# Designing a nanobody against a DUF3039 domain-containing protein

The target was a DUF3039 domain-containing protein from Actinomycetes.

Target sequence: MEHELRAEYADGSSPDDIDPAVKTWHVVREGDGLTGMCGHELDPGAAVRSVDLWGTGKVPICHSCGALYLRESP

Starting nanobody, numbered sequentially along the chain: QLQLVESGGGLVQAGGSLRLSCTASGSTVFMGWFRQGPGKEREFVASIYEDGDDIYYVDSVKGRFTISRDNAKNTLYLQMNSLKSEDTAVYYCAAVASGTTKVEGHWGKGTRVTVSS

Predicted complex (target, then binder):
């Protein structure tokens, strides 16, 4: 099962801005469209990143998404 | 390989308190507590990022449980107050190892908490 990170933007920021402010990253399962594992609905233009960046410490993710991802992972 | 060892579980009366600990053998970017009650799936309880200020609690424990970590000791804590019978579960520590190019999730073996009425 493939997963990706998609951005949730801070209030007043949009994916269309030049340098949009990311509030947090959500984990999205392949096939779930724009809905994070926690149920958060994401903007269609939200930036995409690899889940593997989580372990680098450079990309903090939504706590609920992280918890659910760990529970699903082998 | 990252190892996680929980301790501090036991039997306590409703309304009482317990403090759980989880010692990691190395650095982590994310640590959390999960629990599995009888006949239930393992459920998320609380989590904390390495900086110690980025913390989350599920609604059922908010205001009663406090998560914290001591990075010098690689140790995660869960202070559980105002315990209820529904808090009875095996509590598991989970962590994401730091400094890797792929996510490495790790689990402890659990510590049992029984809340009697």
């Amino acid at each position: 099962m493939e997963h990706e990170l998609r951005a949730e933007y801070a209030d007043g920021s949009s994916p269309d801005d030049i340098d949009p402010a990311v509030k947090t990253w959500h984990v999205v399962r392949e096939g779930d469209g724009l809905t994070g594992m926690c149920g958060h609905e994401l903007d269609p233009g939200a930036a995409v990143r690899s889940v593997d960046l989580w372990g680098t410490g450079k990309v903090p993710i939504c706590h609920s998404c992280g918890a659910l991802y760990l529970r699903e992972s082998p | 390989q990252l190892q996680l060892v929980e301790s501090g579980g036991g039997l306590v009366q409703a309304g009482g308190s317990l403090r759980l600990s989880c010692t990691a053998s190395g650095s982590t970017v994310f640590m959390g507590w999960f629990r599995q009650g009888p006949g239930k799936e393992r459920e998320f309880v609380a989590s904390i990022y390495e900086d110690g200020d980025d913390i989350y609690y599920v609604d059922s424990v908010k205001g009663r449980f406090t998560i914290s970590r001591d990075n010098a000791k690689n140790t995660l804590y869960l202070q559980m107050n105002s315990l209820k019978s529904e808090d009875t579960a095996v509590y598991y520590c989970a962590a994401v190892a730091s400094g890797t190019t792929k996510v490495e999730g790790h689990w402890g073996k659990g510590t049992r908490v029984t809340v009697s009425s």

All structures and outcomes here were computer predictions, and none was confirmed by experiment.

## Step 1: T101H and V103R

Binder T101 grazed target D52, while binder V103 lay against target V51, D52 and W54, with a backbone hydrogen bond to D52. The T101H/V103R form was predicted to grip the target less tightly than the starting design, which remained the baseline.

H101 stayed marginal, R103 shifted to target Y69 and S73, and binder K102 left target D52. A long, charged arginine may have fitted poorly in valine's place, though neither replacement was tested alone.

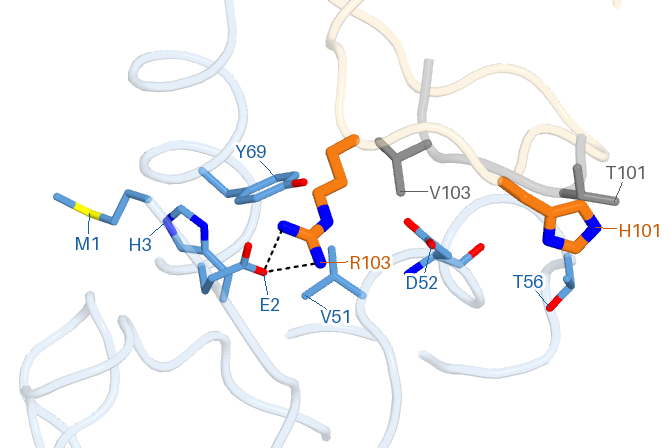
V103R and T101H near target V51, D52 and Y69, with old side chains gray, new ones orange and target residues blue. Each close-up shows one of several predicted models, with close polar atoms joined by dashes; some don't hold up in repeat predictions, and the text doesn't count them.

## Step 2: I55T and G99Q

Binder I55 only brushed target H63, and binder G99 shared a backbone hydrogen bond with target G55. Edited by I55T and G99Q, the binder was expected to bind about as strongly, and the baseline stood.

Both contacts persisted, although binder F44 lost touch with target H63. A bond between backbones needs no particular side chain, which may explain the tolerance for glutamine.

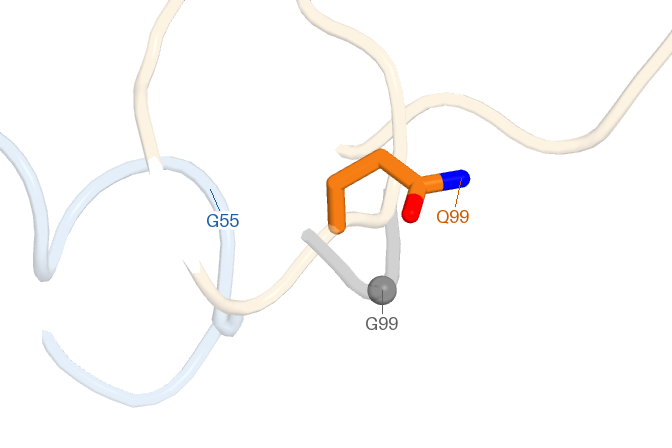
G99Q beside target G55.

## Step 3: Y49F and I55D

Binder Y49 rested against target W54, P60 and H63, and hydrogen-bonded to W54 and the backbone of target I61. Binder I55 skimmed H63. The Y49F/I55D variant's predicted affinity was lower than the baseline's, so it was dropped.

F49 touched target I61 and H63 without those hydrogen bonds, D55 stayed peripheral, and binder F44 and K102 lost contacts. The missing tyrosine hydroxyl was a plausible cause, but the new negative charge could also have mattered.

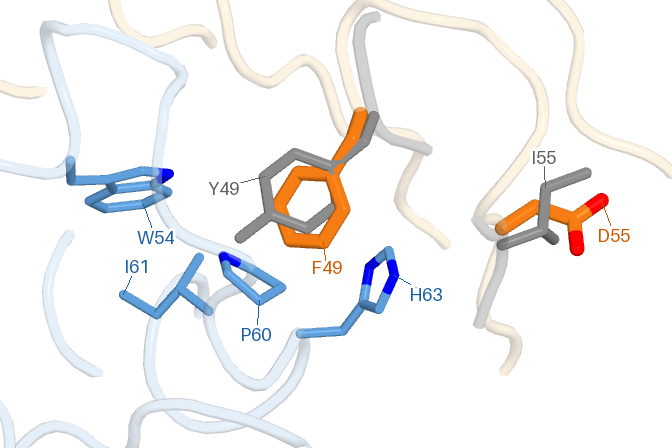
Y49F and I55D with target W54, P60, I61 and H63.

## Step 4: T100I

Binder T100 made only glancing contact with target D52, G55 and T56. In the model, the T100I form gripped about as tightly as the baseline, and it was not adopted.

I100 merely brushed target T56, probably burying too little surface for its greater hydrophobicity to count.

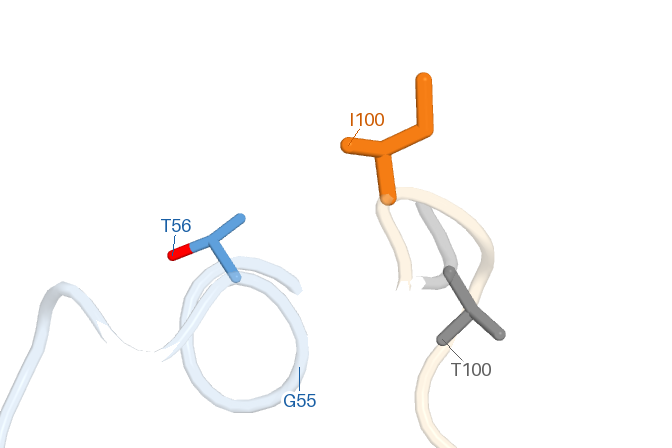
T100I near target G55 and T56.

## Step 5: V29I and I55T

Binder V29 sat against target G55 and G57, and binder I55 grazed target H63. With V29I and I55T, the binder was predicted to bind more strongly, and this design became the baseline.

I29 also reached target W54, while T55 remained marginal. Elsewhere, binder V103 gained target Y69, binder F44 left target H63, and binder G99 lost its backbone bond. Isoleucine's extra carbon may have improved the fit against the tryptophan, but the step did not separate the two replacements.

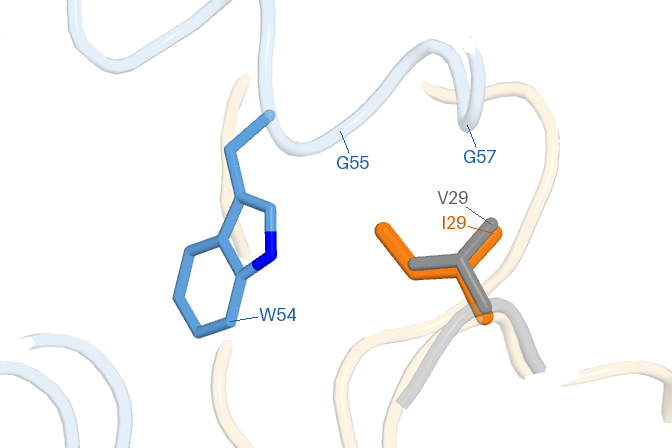
V29I with target W54, G55 and G57.

## Step 6: G105R

Binder G105 scarcely reached target L70. Compared with the baseline, the G105R variant's computed affinity was far lower, and glycine stayed.

R105 lay against target Y69, L70 and S73 and bonded to the Y69 backbone. Binder F34 and W107 gained contacts with target L70, yet binder Y49 lost its hydrogen bond to target W54. Making room for arginine may have disturbed a more valuable part of the interface.

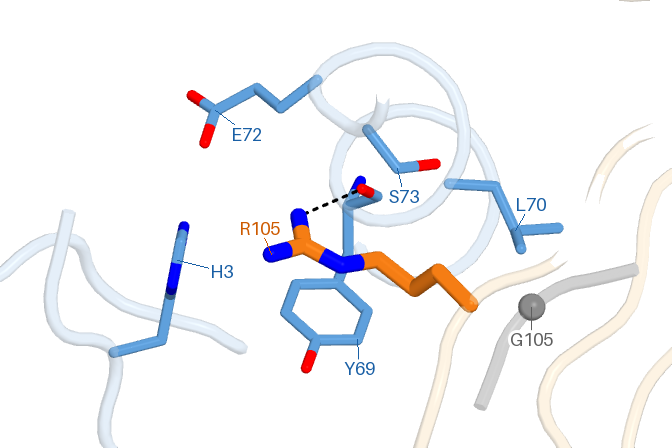
G105R among target Y69, L70, E72 and S73.

## Step 7: I29L and Y49L

Binder I29 touched target W54, G55 and G57, while binder Y49 met target W54, P60, I61 and H63. The I29L/Y49L form was modelled as gripping less tightly and was set aside.

L29 kept only target G55, and L49 only target H63, without hydrogen bonds. Leucine apparently reproduced neither isoleucine's shape nor tyrosine's reach and polarity, and either loss could have contributed.

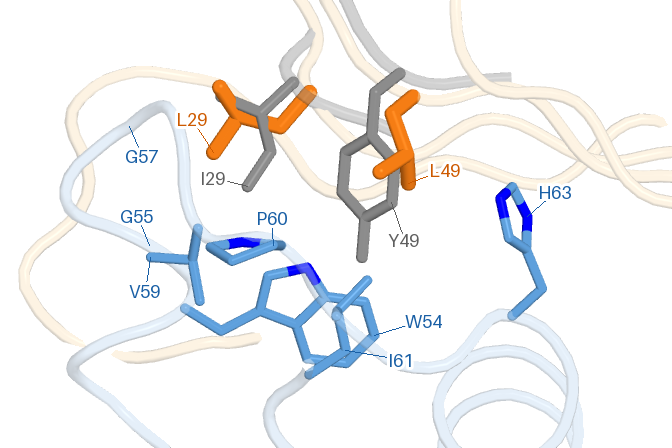
Y49L and I29L with target W54, G55, G57, P60, I61 and H63.

## Step 8: F30L

Binder F30 nestled among target W54, H63 and L70. Once edited by F30L, the binder was expected to bind far less strongly, so phenylalanine was retained.

The variant could not be placed reliably on the target, leaving its contacts unknown. Since leucine is also hydrophobic, the site probably depended on the size or flat face of the aromatic ring.

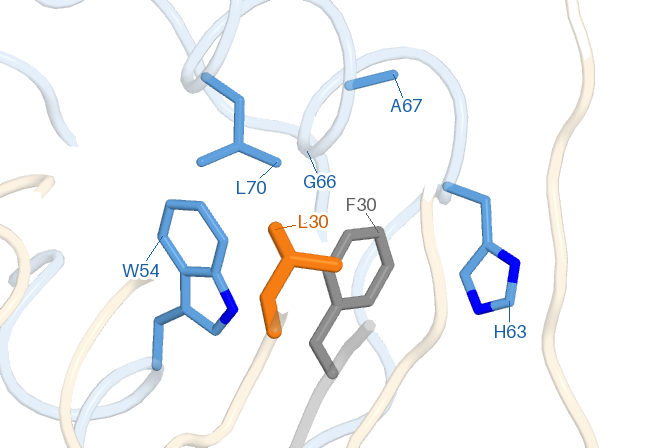
F30L near target W54, H63 and L70.

## Step 9: F30D and S47L

Binder F30 contacted target W54, H63 and L70, and binder S47 hydrogen-bonded to that same histidine. The F30D/S47L variant's predicted affinity fell far below the baseline's, and it was discarded.

No dependable arrangement of the complex emerged. Aspartate would put a charge beside hydrophobic residues, and leucine cannot supply serine's hydrogen bond, so either could have been responsible.

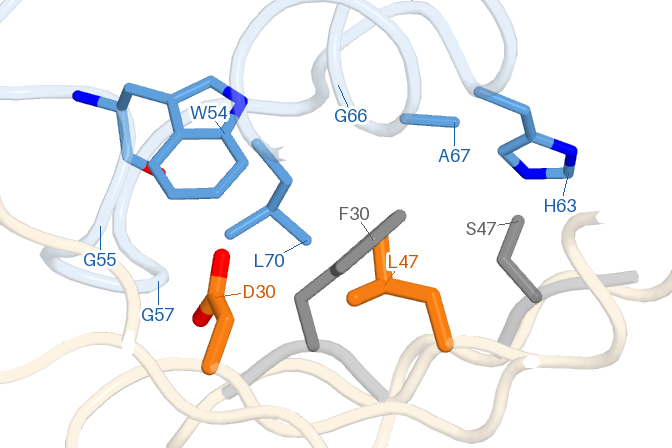
F30D and S47L with target W54, H63, A67 and L70.

## Step 10: Y56K

Binder Y56 leaned on target H63. The Y56K form was computed to grip far less tightly, leaving the baseline unchanged.

K56 still touched the histidine, and binder G99 regained its backbone bond to target G55, so the contacts did not explain the drop. Perhaps a flexible, charged chain supported the histidine less well than a rigid ring.

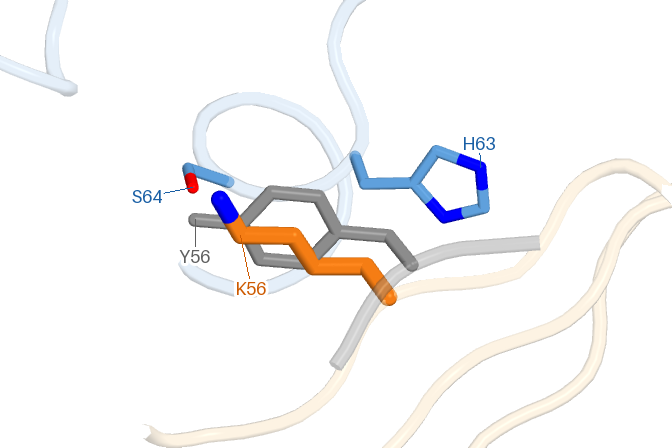
Y56K beside target H63 and S64.

## Step 11: Y56L

The same binder tyrosine, lying against target H63, was next replaced by leucine. With Y56L, the binder was predicted to bind much less strongly, and tyrosine stayed.

L56 kept that contact, and binder V103 and G105 gained backbone bonds. However, binder Y49 parted from target W54, and binder I29 from target G57. Since charged and hydrophobic replacements both fared badly, position 56 seemed to need something particular to tyrosine, possibly its ring.

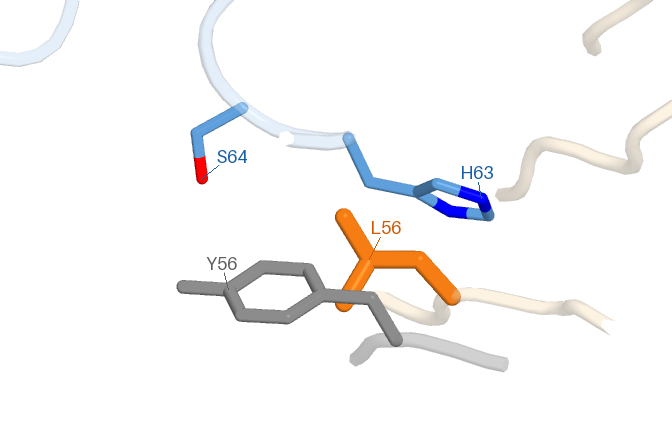
Y56L beside target H63 and S64.

## Step 12: S47K and Y49W

Binder S47 hydrogen-bonded to target H63, and binder Y49 to target W54 and the I61 backbone. The modelled affinity of the S47K/Y49W variant was far lower than the baseline's, and neither replacement was kept.

Its placement was too uncertain to reveal contacts. Both side chains grew, so crowding around target H63 was one possible reason, and loss of their hydroxyls another.

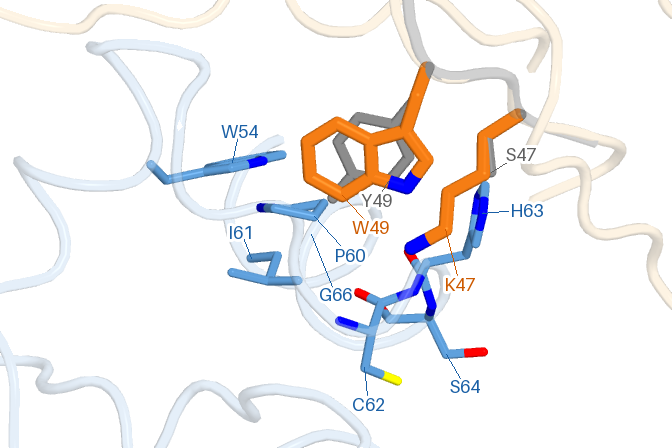
Y49W and S47K, laid onto the earlier design's pose, near target W54, P60, I61 and H63.

## Step 13: Y49L and T55S

Binder Y49 spanned target W54, P60, I61 and H63, whereas binder T55 only skimmed H63. The Y49L/T55S form was predicted to hold the target far less tightly and was dropped.

As in step 7, L49 retained only target H63. S55 remained peripheral, and binder F30 gained target I61. The repeated loss of tyrosine's contacts made Y49L the likelier cause, although it was never tried alone.

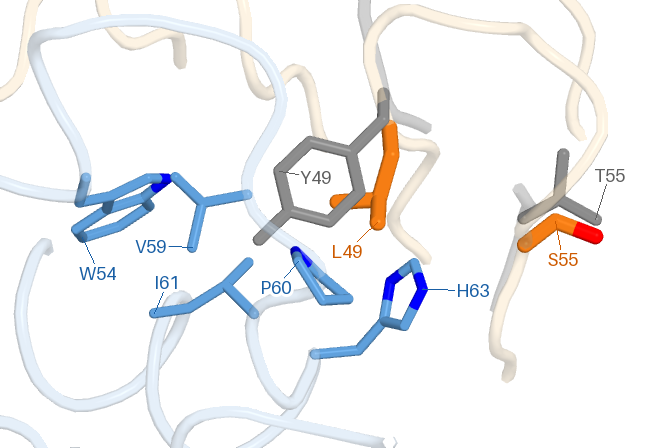
Y49L and T55S with target W54, P60, I61 and H63.

## Step 14: K102Y

Binder K102 rested against target D52. Edited by K102Y, the binder was expected to bind more strongly, and the replacement joined the baseline.

Y102 only grazed target D52 and G55, and binder I29 lost its contact with target W54. The gain belonged to this single replacement, but the contacts offered no explanation for it.

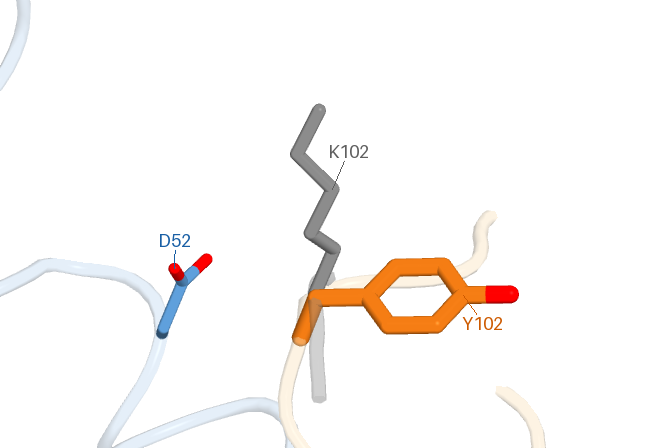
K102Y beside target D52.

## Step 15: V96Y

Binder V96 sat against target W54 and L70. The V96Y variant's computed affinity was far below the baseline's, so valine remained.

Y96 kept both neighbours, added target Y69 and hydrogen-bonded to the backbones of target G66 and L70. Binder I29, F30 and A94 gained contacts too, but binder Y49 lost its bond to target W54 and its contact with target P60. As in step 6, added bulk may have created contacts at the expense of better ones.

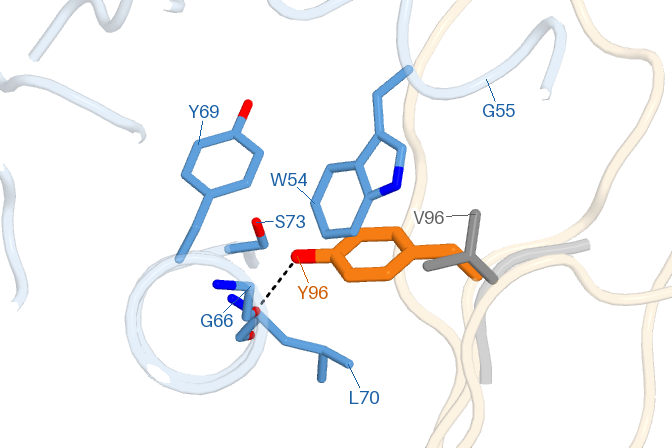
V96Y among target W54, G66, Y69 and L70.

## Step 16: D54Y and Y56S

Binder D54 hydrogen-bonded to target H63, while binder Y56 lay against that histidine and bonded to target S64. With D54Y and Y56S, the binder was predicted to bind far less strongly, and the baseline stood.

The prediction gave no trustworthy placement. Removing tyrosine had been costly in steps 10 and 11, and losing aspartate's hydrogen bond may have added to the damage.

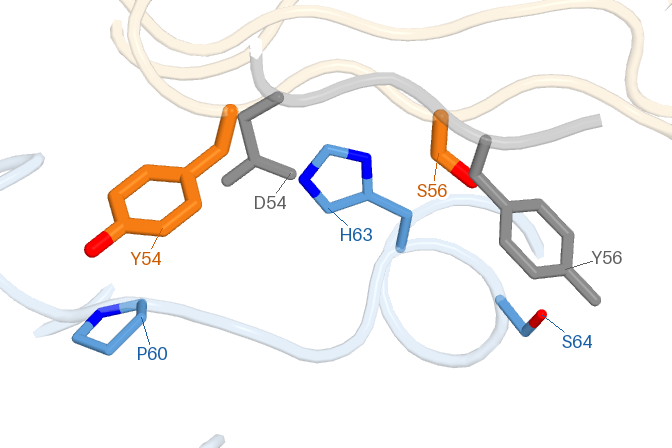
D54Y and Y56S near target P60, H63 and S64.

## What the predictions favored

The best design carried V29I, I55T and K102Y. Its interface was modelled with confidence, and its predicted binding was far better than at the start.

Final sequence: QLQLVESGGGLVQAGGSLRLSCTASGSTIFMGWFRQGPGKEREFVASIYEDGDDTYYVDSVKGRFTISRDNAKNTLYLQMNSLKSEDTAVYYCAAVASGTTYVEGHWGKGTRVTVSS

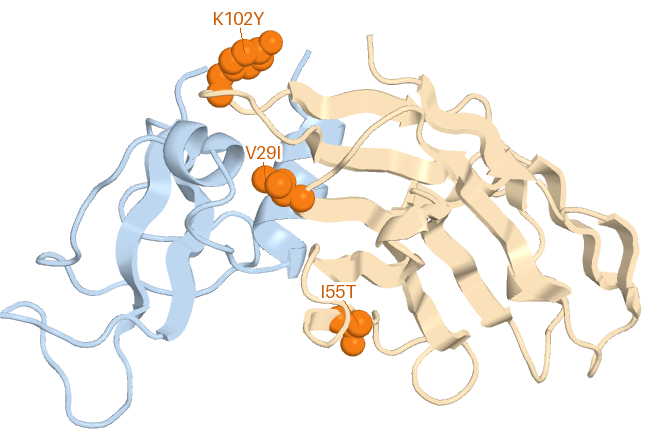
The whole final complex, with the target pale blue, the binder pale orange and side chains that differ from the start as orange spheres.

The predictions favored a binder that covered target W54 and L70 with well-fitted hydrophobic side chains: aromatic F30 and compact V96, flanked by V103 and W107. Around target H63, they favored rings and hydrogen-bonding groups. Binder Y49 linked target W54 to the I61 backbone, binder Y56 met target H63 and S64, and binder S47 and D54 bonded to the histidine. The evidence was firmest for binder F30, Y56, V96 and G105, each of which was replaced alone.

Room for change lay at the edges. Isoleucine at binder position 29 together with threonine at 55 was favored, as was tyrosine at 102, while 99 and 100 tolerated what was tried. The changes to avoid were removing the rings at binder positions 30 and 56, adding bulk at 96 or 105, and probably replacing Y49. Extra contacts did not rescue any variant in which that tyrosine lost its hydrogen bond to target W54.